# Side-chain preferences of an antibody Fv against malonate decarboxylase acyl carrier protein

The site examined on malonate decarboxylase acyl carrier protein posed a problem of mixed chemistry. Hydrophobic side chains lay among acidic and basic ones across strands, helices and loops, so a binder had to cover nonpolar surface while providing partners for the polar groups it shielded from water.

Target sequence: MEILNFEFPSSKVKARRAHVGVVGSGDLEILMEPSVDGETRVTIQTSVTGFVDTWKAVIERFLQQHPEAANIEIHDFGATPGTVALRLQQAVEVSKS

Starting Fv: VH: QVQLVQSGAEVKKPGSSVKVSCKASGGTFDLHSIHWVRQAPGQGLEWIGRIALLLTKTNYNQKFKGRATITADKSTSTAYMELSSLRSEDTAVYYCARRANDTGSLLHYWGQGTLVTVSS VL: QIQLTQSPSSLSASVGDRVTITCSASSSIYYVYWYQQKPGKAPKAWIYYTNKLASGVPSRFSGSGSGTDYTLTISSLQPEDFATYYCQQNYNGLITFGGGTKVEIK

Predicted starting complex, target first:
């Protein structure tokens, strides 16, 4: 079990809380909620250790495309980078509705 | 454990520049922000700015925009704050600081401080 | 940028006194953070998210407030509490500190 924490200043706050994904092998659960102070904070709890640079790359790409401030909790159970990106995008879409 | 170690005290003349370093250890440098805060003798705390190492983004107190430059070298886990066009009122202790996880914007980890004295 | 005004700028109190320090923002904010600082030392993290105590902070300290008006309260002042207290906020990545409140022995 590894815990990673990211911080990034953002200029806008998302309107809604979103909860997506499932607790299951090869998938992840994402909780995304407004960050009222304008800072994006990502907490990753992953079952697979040693992939800090991969997580950094995935989160960097996400933030470039979605700059709205959010508190994001990720519970990962061995998801691929593609699945992580998919679930993050799903959380964004849910947070808009 | 997270430690922030700053460069030593400096004496500068008005009109010159100073560059203070802040070396981080005991954590993941690239994932966090380093903030710079100063305190003049007998005065309160004043935020200068920050650098968020993810995507290398800076924010500055409007008072210092144009004079302060915050940078970092990820290969040495070191942040820098440079202040130009120094005046006597820039005499202060300069701190670098970083948040802990899960406590919002609370600056939990502080460097030891760097005294910068500006005198003629 | 949001200005924080602390009141009073200083106060004198005796051990055992109840002490209240205020922090007023120039416009509505969501959270206030508090620091304790003793002479010659860096500030110490004290209260976060307005009302949550940092690790190791005694339960005689409390924080409260919303909107523009926030307080730090010490229910029964102890000798180690004589220090300067600063409030802080973060709004959209721009941090400001209050001017500080010095708590002195009467």
């Amino acid at each position: 079990m590894e815990i990673l924490n990211f911080e990034f200043p953002s200029s806008k706050v998302k309107a809604r809380r979103a909860h997506v994904g499932v607790v299951g092998s090869g998938d992840l659960e994402i909780l995304m909620e407004p960050s009222v102070d304008g800072e994006t904070r990502v907490t990753i709890q992953t079952s697979v250790t040693g992939f800090v640079d991969t997580w950094k790359a995935v989160i960097e790409r996400f933030l470039q495309q979605h700059p709205e401030a959010a508190n994001i909790e990720i519970h990962d159970f061995g998801a691929t980078p593609g699945t992580v990106a998919l679930r993050l995008q799903q959380a964004v879409e849910v947070s808009k509705s | 454990q997270v430690q922030l170690v700053q460069s030593g005290a400096e004496v500068k003349k008005p009109g010159s520049s100073v560059k203070v370093s802040c070396k981080a250890s005991g954590g993941t440098f690239d994932l966090h922000s380093i903030h710079w805060v100063r305190q003049a003798p007998g005065q309160g705390l004043e935020w200068i700015g920050r650098i968020a190492l993810l995507l290398t983004k800076t924010n500055y107190n409007q008072k210092f925009k144009g004079r302060a430059t915050i940078t970092a070298d990820k290969s040495t886990s070191t942040a820098y704050m440079e202040l130009s066009s120094l005046r006597s009122e820039d005499t202060a202790v300069y701190y670098c600081a970083r948040r802990a996880n899960d406590t919002g914007s609370l600056l939990h980890y502080w460097g030891q401080g760097t005294l910068v004295t500006v005198s003629s | 940028q949001i200005q924080l005004t602390q009141s009073p700028s200083s106060l004198s109190a005796s051990v055992g006194d109840r002490v209240t320090i205020t922090c007023s923002a120039s416009s509505s904010i969501y959270y206030v953070y508090w620091y304790q600082q003793k002479p010659g030392k860096a500030p110490k993290a004290w209260i976060y998210y307005t009302n949550k105590l940092a690790s190791g902070v005694p339960s005689r300290f409390s924080g409260s407030g919303s909107g523009t008006d926030y307080t730090l309260t010490i229910s029964s002042l102890q000798p180690e509490d004589f220090a300067t207290y600063y409030c802080q906020q973060n709004y959209n990545g721009l941090i400001t500190f209050g001017g500080g409140t010095k708590v002195e022995i009467k």

All structures and effects on binding described here were computed, and none was measured in a laboratory. Binder residues are marked VH or VL, and all others belong to the target. Numbering is sequential along each chain.

## The VL loops and VH CDR3

Trial 1 combined VL Tyr31Val in CDR1 with VL Tyr49Asp in CDR2, and the variant was expected to be a stronger binder than the start. The smaller valine preserved packing against Val36, which the aspartate only grazed and VL Tyr49 had not steadily reached. Nearby, VL Tyr33 gained a hydrogen bond to Asp37, VL Tyr30 settled against Asp37, and VL Asn92 met Ser11. Removing aromatic bulk may have let VL sit closer, although neither substitution could be credited alone. Both entered the running best.

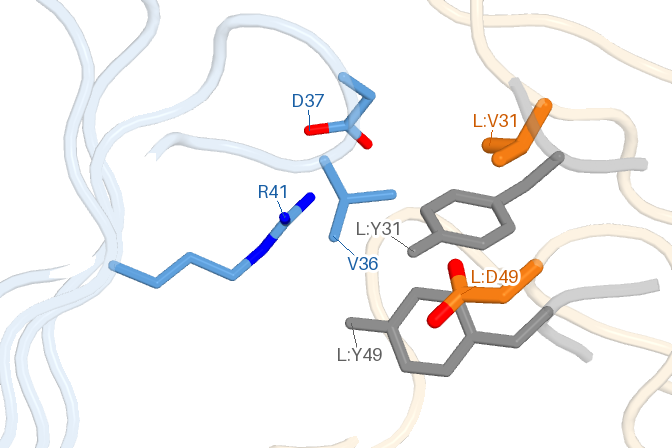
VL Tyr31Val and VL Tyr49Asp with Val36, Asp37 and Arg41, showing old side chains in gray, new ones in orange and target residues in blue. In every panel, a dashed line is a polar contact in that particular model; the description keeps to bonds found in a majority of the models.

Trial 2 paired VH Arg99Glu with VL Asn92Thr, each in its chain's CDR3, and a much weaker binder was expected. The arginine had formed a salt bridge with Glu7, while the asparagine had hydrogen-bonded to the backbones of Lys12 and Asp37. The variant could not be placed reliably, leaving its contacts unknown. Repulsion between the new glutamate and Glu7 was plausible, but inseparable from the threonine's effect.

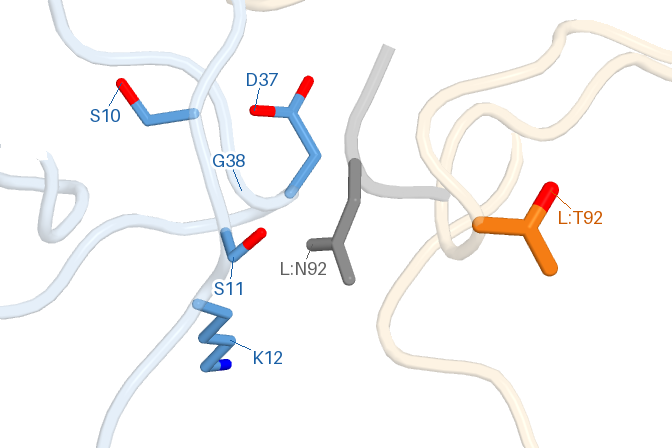
VL Asn92Thr, with the variant laid onto the earlier pose, beside Ser11, Lys12 and Asp37.

In trial 3, VL Asn92Gly alone gave what was expected to be a weaker binder. Glycine lost the packing against Ser11 and the hydrogen bonds to Lys12 and Asp37, merely brushing these target loops. The missing amide and a more flexible backbone may both have loosened the attachment.

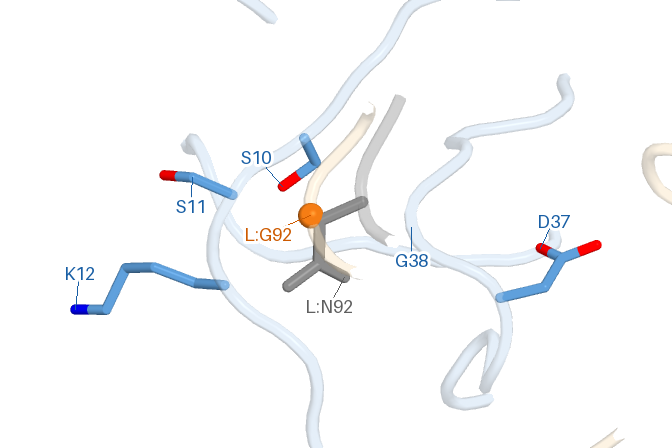
VL Asn92Gly with Ser10, Ser11, Lys12, Asp37 and Gly38.

## VH CDR1 and CDR2

With VH Leu31Lys in CDR1, the trial 4 variant was expected to be a far weaker binder. Leucine had rested against Phe6 and Lys56, its backbone hydrogen-bonded to that of Glu7. No dependable arrangement emerged for the lysine variant. A positive charge was probably ill suited to a partly nonpolar site adjoining Lys56.

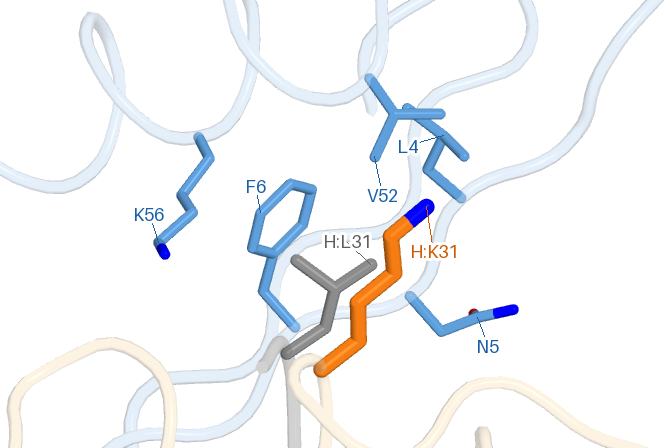
VH Leu31Lys, with the variant laid onto the earlier pose, near Asn5, Phe6 and Lys56.

Trial 5 changed the adjacent residue, VH Asp30Trp, and the expectation was a much weaker binder. Tryptophan lay against Phe6, Val52 and Lys56, but gave up the aspartate's salt bridge to Lys56, and VH Leu31 lost contact with that lysine. Broader nonpolar coverage apparently did not repay the disruption at this helix.

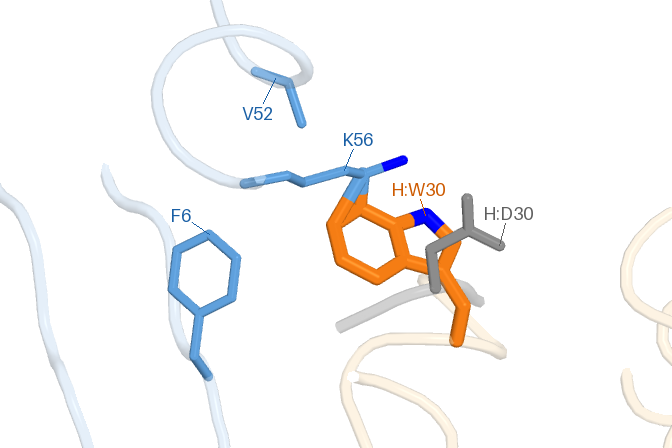
VH Asp30Trp with Phe6, Val52 and Lys56.

The trial 6 variant, VH Lys57Met in CDR2, was expected to be a far weaker binder. Lysine had lain along the strand residues Phe8 and Pro9, whereas methionine retained only Pro9. Packing of VH Asp30 and VH Leu31 against Lys56 also disappeared. Lysine's reach or charge may have helped seat the binder, although the local change did not fully explain so large an effect.

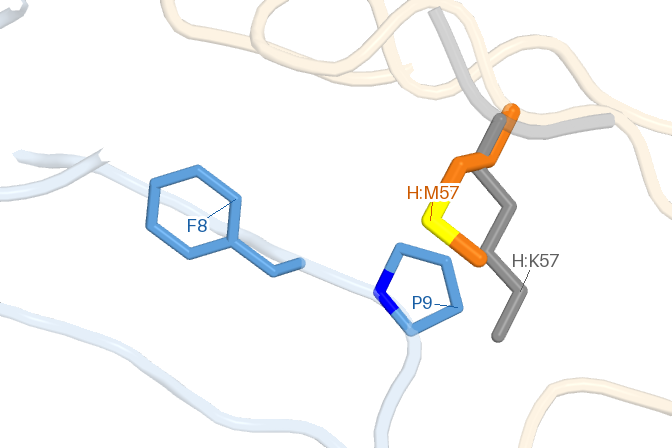
VH Lys57Met with Phe8 and Pro9.

## VL CDR3

Trial 7 introduced VL Tyr91Asn and VL Asn92Gln, together expected to make a weaker binder. VL position 91 made only glancing contact with Asp37 before and after. Glutamine kept the Ser11 packing and the backbone bond to Asp37, but lost the hydrogen bond to the Lys12 backbone. Its extra methylene may have misplaced the amide, though the paired change left the cause uncertain.

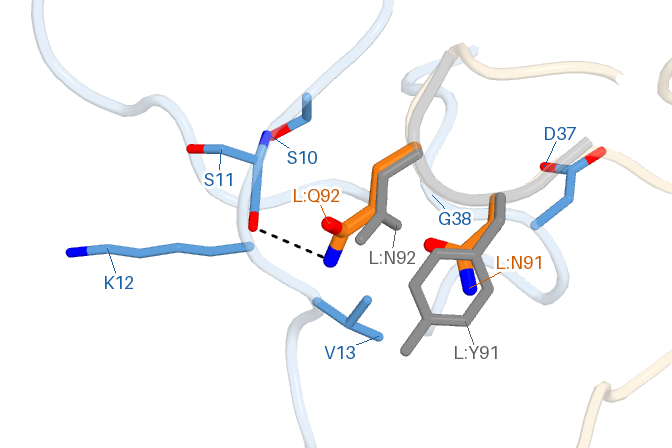
VL Tyr91Asn and VL Asn92Gln with Ser11, Lys12 and Asp37.

For VL Asn92Val, in trial 8, a weaker binder was expected. The backbone bond to Asp37 survived, but the branched, nonpolar side chain lost the contacts with Ser11 and Lys12. Glycine, glutamine and valine had all lacked the Lys12 hydrogen bond, suggesting that both the length and the polarity of asparagine mattered.

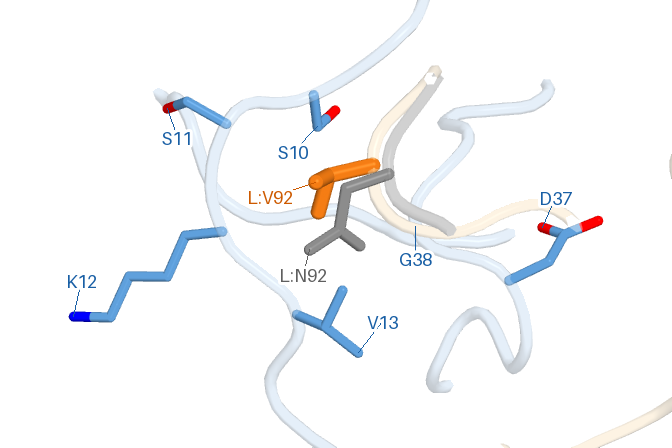
VL Asn92Val with Ser11, Lys12, Val13 and Asp37.

## CDR1 and CDR3 of both chains

In trial 9, VH Ser33Asn in CDR1 accompanied VH Asn101Arg in CDR3, and the result was expected to be a weaker binder. VH Asn33 fitted against Glu7 more closely than serine had, but the arginine exchanged packing against Asn5 for marginal contacts with Ile3, Asn5 and Thr43. The salt bridge from VH Asp30 to Lys56 was also lost. Either larger side chain could have disturbed the fit along the strand.

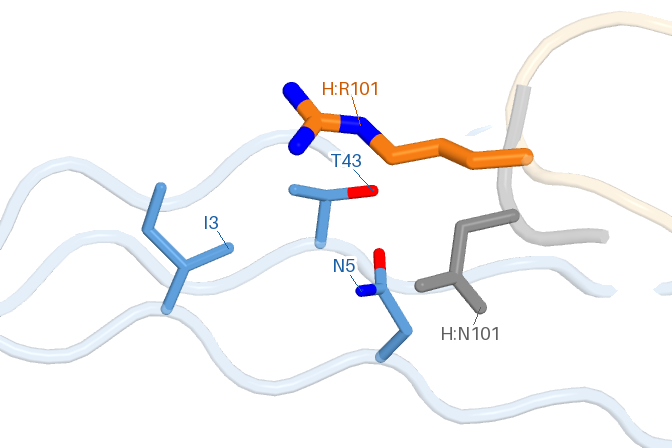
VH Asn101Arg with Ile3, Asn5 and Thr43.

Trial 10 made VL Tyr30Asp in CDR1, and the expectation was a stronger binder. Tyrosine had leaned against Lys12 and Asp37; aspartate instead formed a salt bridge with Lys12 and contacted Val36. Elsewhere, VH Leu55 gained a backbone hydrogen bond to Glu60. A complementary charge probably suited the loop lysine better than an aromatic ring did. This variant became the running best.

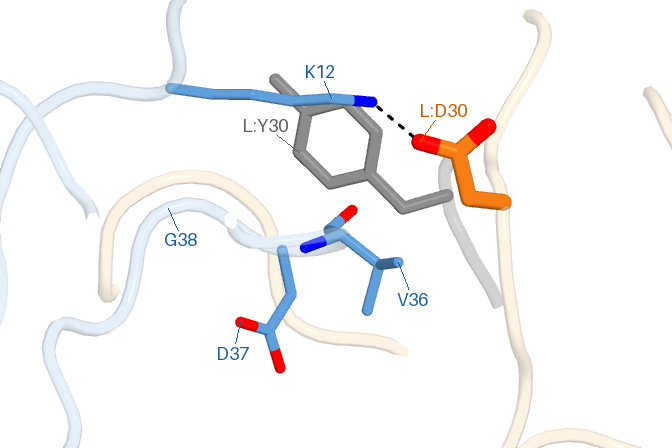
VL Tyr30Asp with Lys12, Val36 and Asp37.

VL Gly93Ser, in CDR3, was expected to leave binding about unchanged in trial 11. Where glycine had made little contact, serine met Pro9 and hydrogen-bonded to Glu39 and the backbones of Ser10 and Gly38. However, VH Arg50 lost its salt bridge to Glu7, and VL Asn92 lost its hold on Ser11 and Asp37. Gains and losses seemingly cancelled, and glycine was retained.

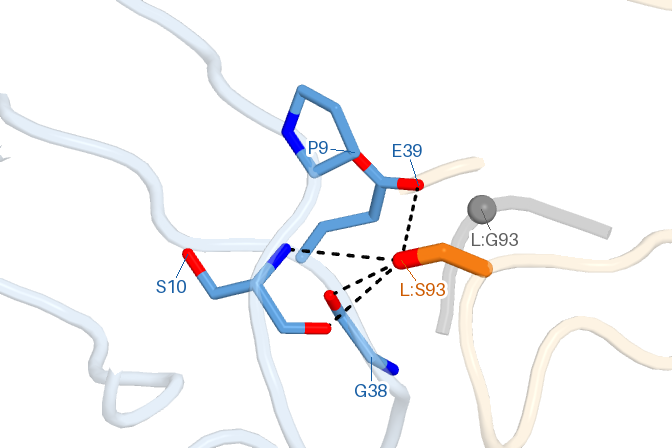
VL Gly93Ser with Pro9, Ser10, Gly38 and Glu39.

Trial 12, VH Arg99His, yielded a binder expected to be comparable to the running best. Histidine stayed against Glu7, replacing the salt bridge with a hydrogen bond, and the close approach of like charges at Arg41 disappeared. Reduced repulsion may have offset reduced attraction, implying that a positive charge was dispensable here. The substitution was not carried forward.

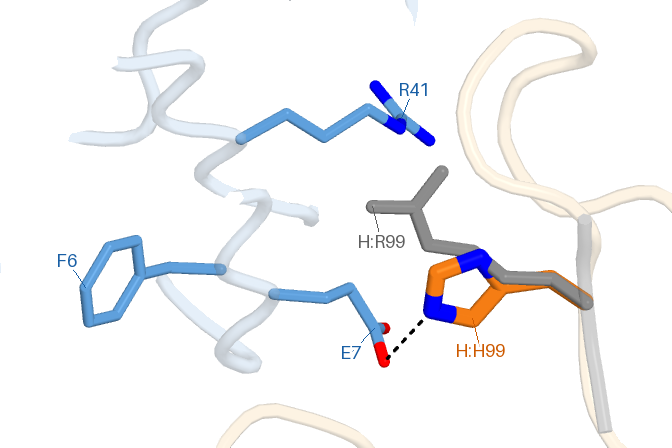
VH Arg99His with Phe6, Glu7 and Arg41.

Trial 13 altered both CDR1 loops through VH Leu31Tyr and VL Tyr33Arg, giving what was expected to be a weaker binder. The new tyrosine kept leucine's contacts with Phe6, Glu7 and Lys56 and added a backbone hydrogen bond to Asn5. The arginine turned a hydrogen bond with Asp37 into a salt bridge. These apparently favorable contacts did not explain the outcome, and neither substitution was tested alone.

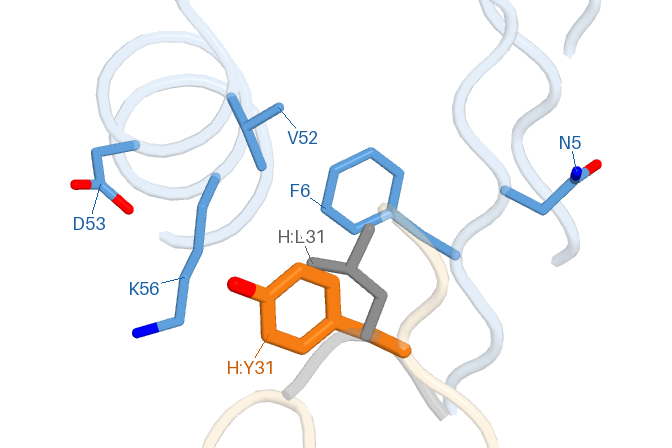
VH Leu31Tyr with Asn5, Phe6, Val52 and Lys56.

## VH along the target's N-terminal strand

In trial 14, VH Arg50Phe in CDR2 was expected to produce a much weaker binder. Phenylalanine preserved packing against Pro9 but could not replace arginine's salt bridges to Glu7 and Glu39, and the hydrogen bond from VH Ser33 to Glu7 vanished too. The ring probably left this acidic patch short of polar partners.

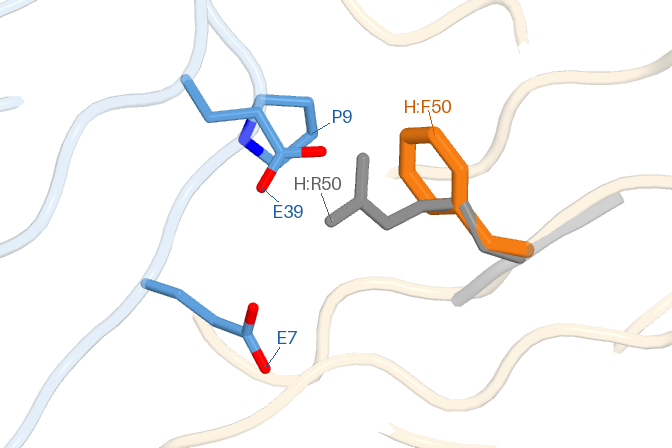
VH Arg50Phe with Glu7, Pro9 and Glu39.

Trial 15 introduced VH Ser33Arg in CDR1, and a far weaker binder was expected. In the running best, serine had nestled against Glu7 and hydrogen-bonded to it. Arginine, despite its complementary charge, only skimmed Asn5. The binder shifted, separating VH Leu31 from Asn5 and Phe6 and breaking the salt bridge between VH Asp30 and Lys56. The position seemed to have little spare room, consistent with the earlier variant containing asparagine there.

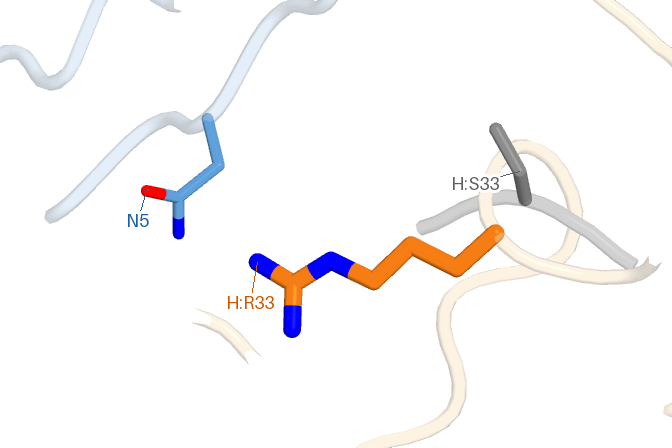
VH Ser33Arg near Asn5, with the old binder laid onto the new pose.

The trial 16 variant, VH Thr28Tyr in CDR1, was expected to be a stronger binder. Threonine had made no persistent contact, whereas tyrosine hydrogen-bonded to Glu2 and rested against Leu4 and Val52. VH His32 also gained a hydrogen bond to the Asn5 backbone. A ring tipped with a hydroxyl appeared well matched to nonpolar surface bordered by a carboxylate, and the substitution was kept.

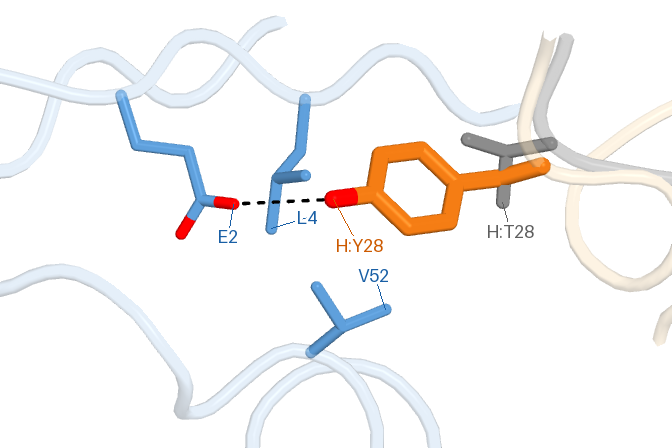
VH Thr28Tyr with Glu2, Leu4 and Val52.

## The whole interface

The best design overall carried VH Thr28Tyr, VL Tyr30Asp, VL Tyr31Val and VL Tyr49Asp. It was expected to be a far stronger binder than the start, and its interface was modelled with confidence.

Final Fv: VH: QVQLVQSGAEVKKPGSSVKVSCKASGGYFDLHSIHWVRQAPGQGLEWIGRIALLLTKTNYNQKFKGRATITADKSTSTAYMELSSLRSEDTAVYYCARRANDTGSLLHYWGQGTLVTVSS VL: QIQLTQSPSSLSASVGDRVTITCSASSSIDVVYWYQQKPGKAPKAWIYDTNKLASGVPSRFSGSGSGTDYTLTISSLQPEDFATYYCQQNYNGLITFGGGTKVEIK

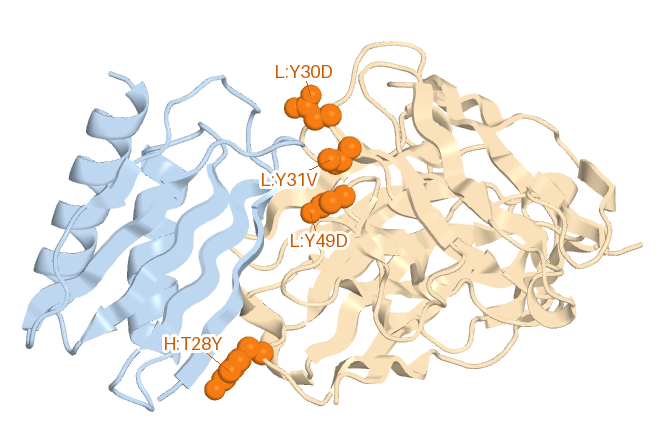
The final complex, with the target pale blue, the binder pale orange and side chains that differ from the start as orange spheres.

Along the target's N-terminal strand and neighboring helix, the predictions favored tyrosine at VH 28 to span Glu2, Leu4 and Val52, an acid at VH 30 for Lys56, leucine at VH 31 against Phe6, and a small polar residue at VH 33. They also favored arginine at VH 50 for Glu7 and Glu39, and lysine at VH 57 along Phe8 and Pro9. VH 99 accepted either arginine or histidine beside Glu7. VH Leu54 and VH Leu55 covered Phe6, Phe8 and the helix around Glu60, but were never varied.

At the target's loops, the predictions favored an acid at VL 30 for Lys12, asparagine at VL 92 for backbone hydrogen bonding, and, as a pair, valine at VL 31 with aspartate at VL 49. They argued against positive charge at VH 31, bulk at VH 33, and nonpolar replacements for the charged residues at VH 30, 50 and 57.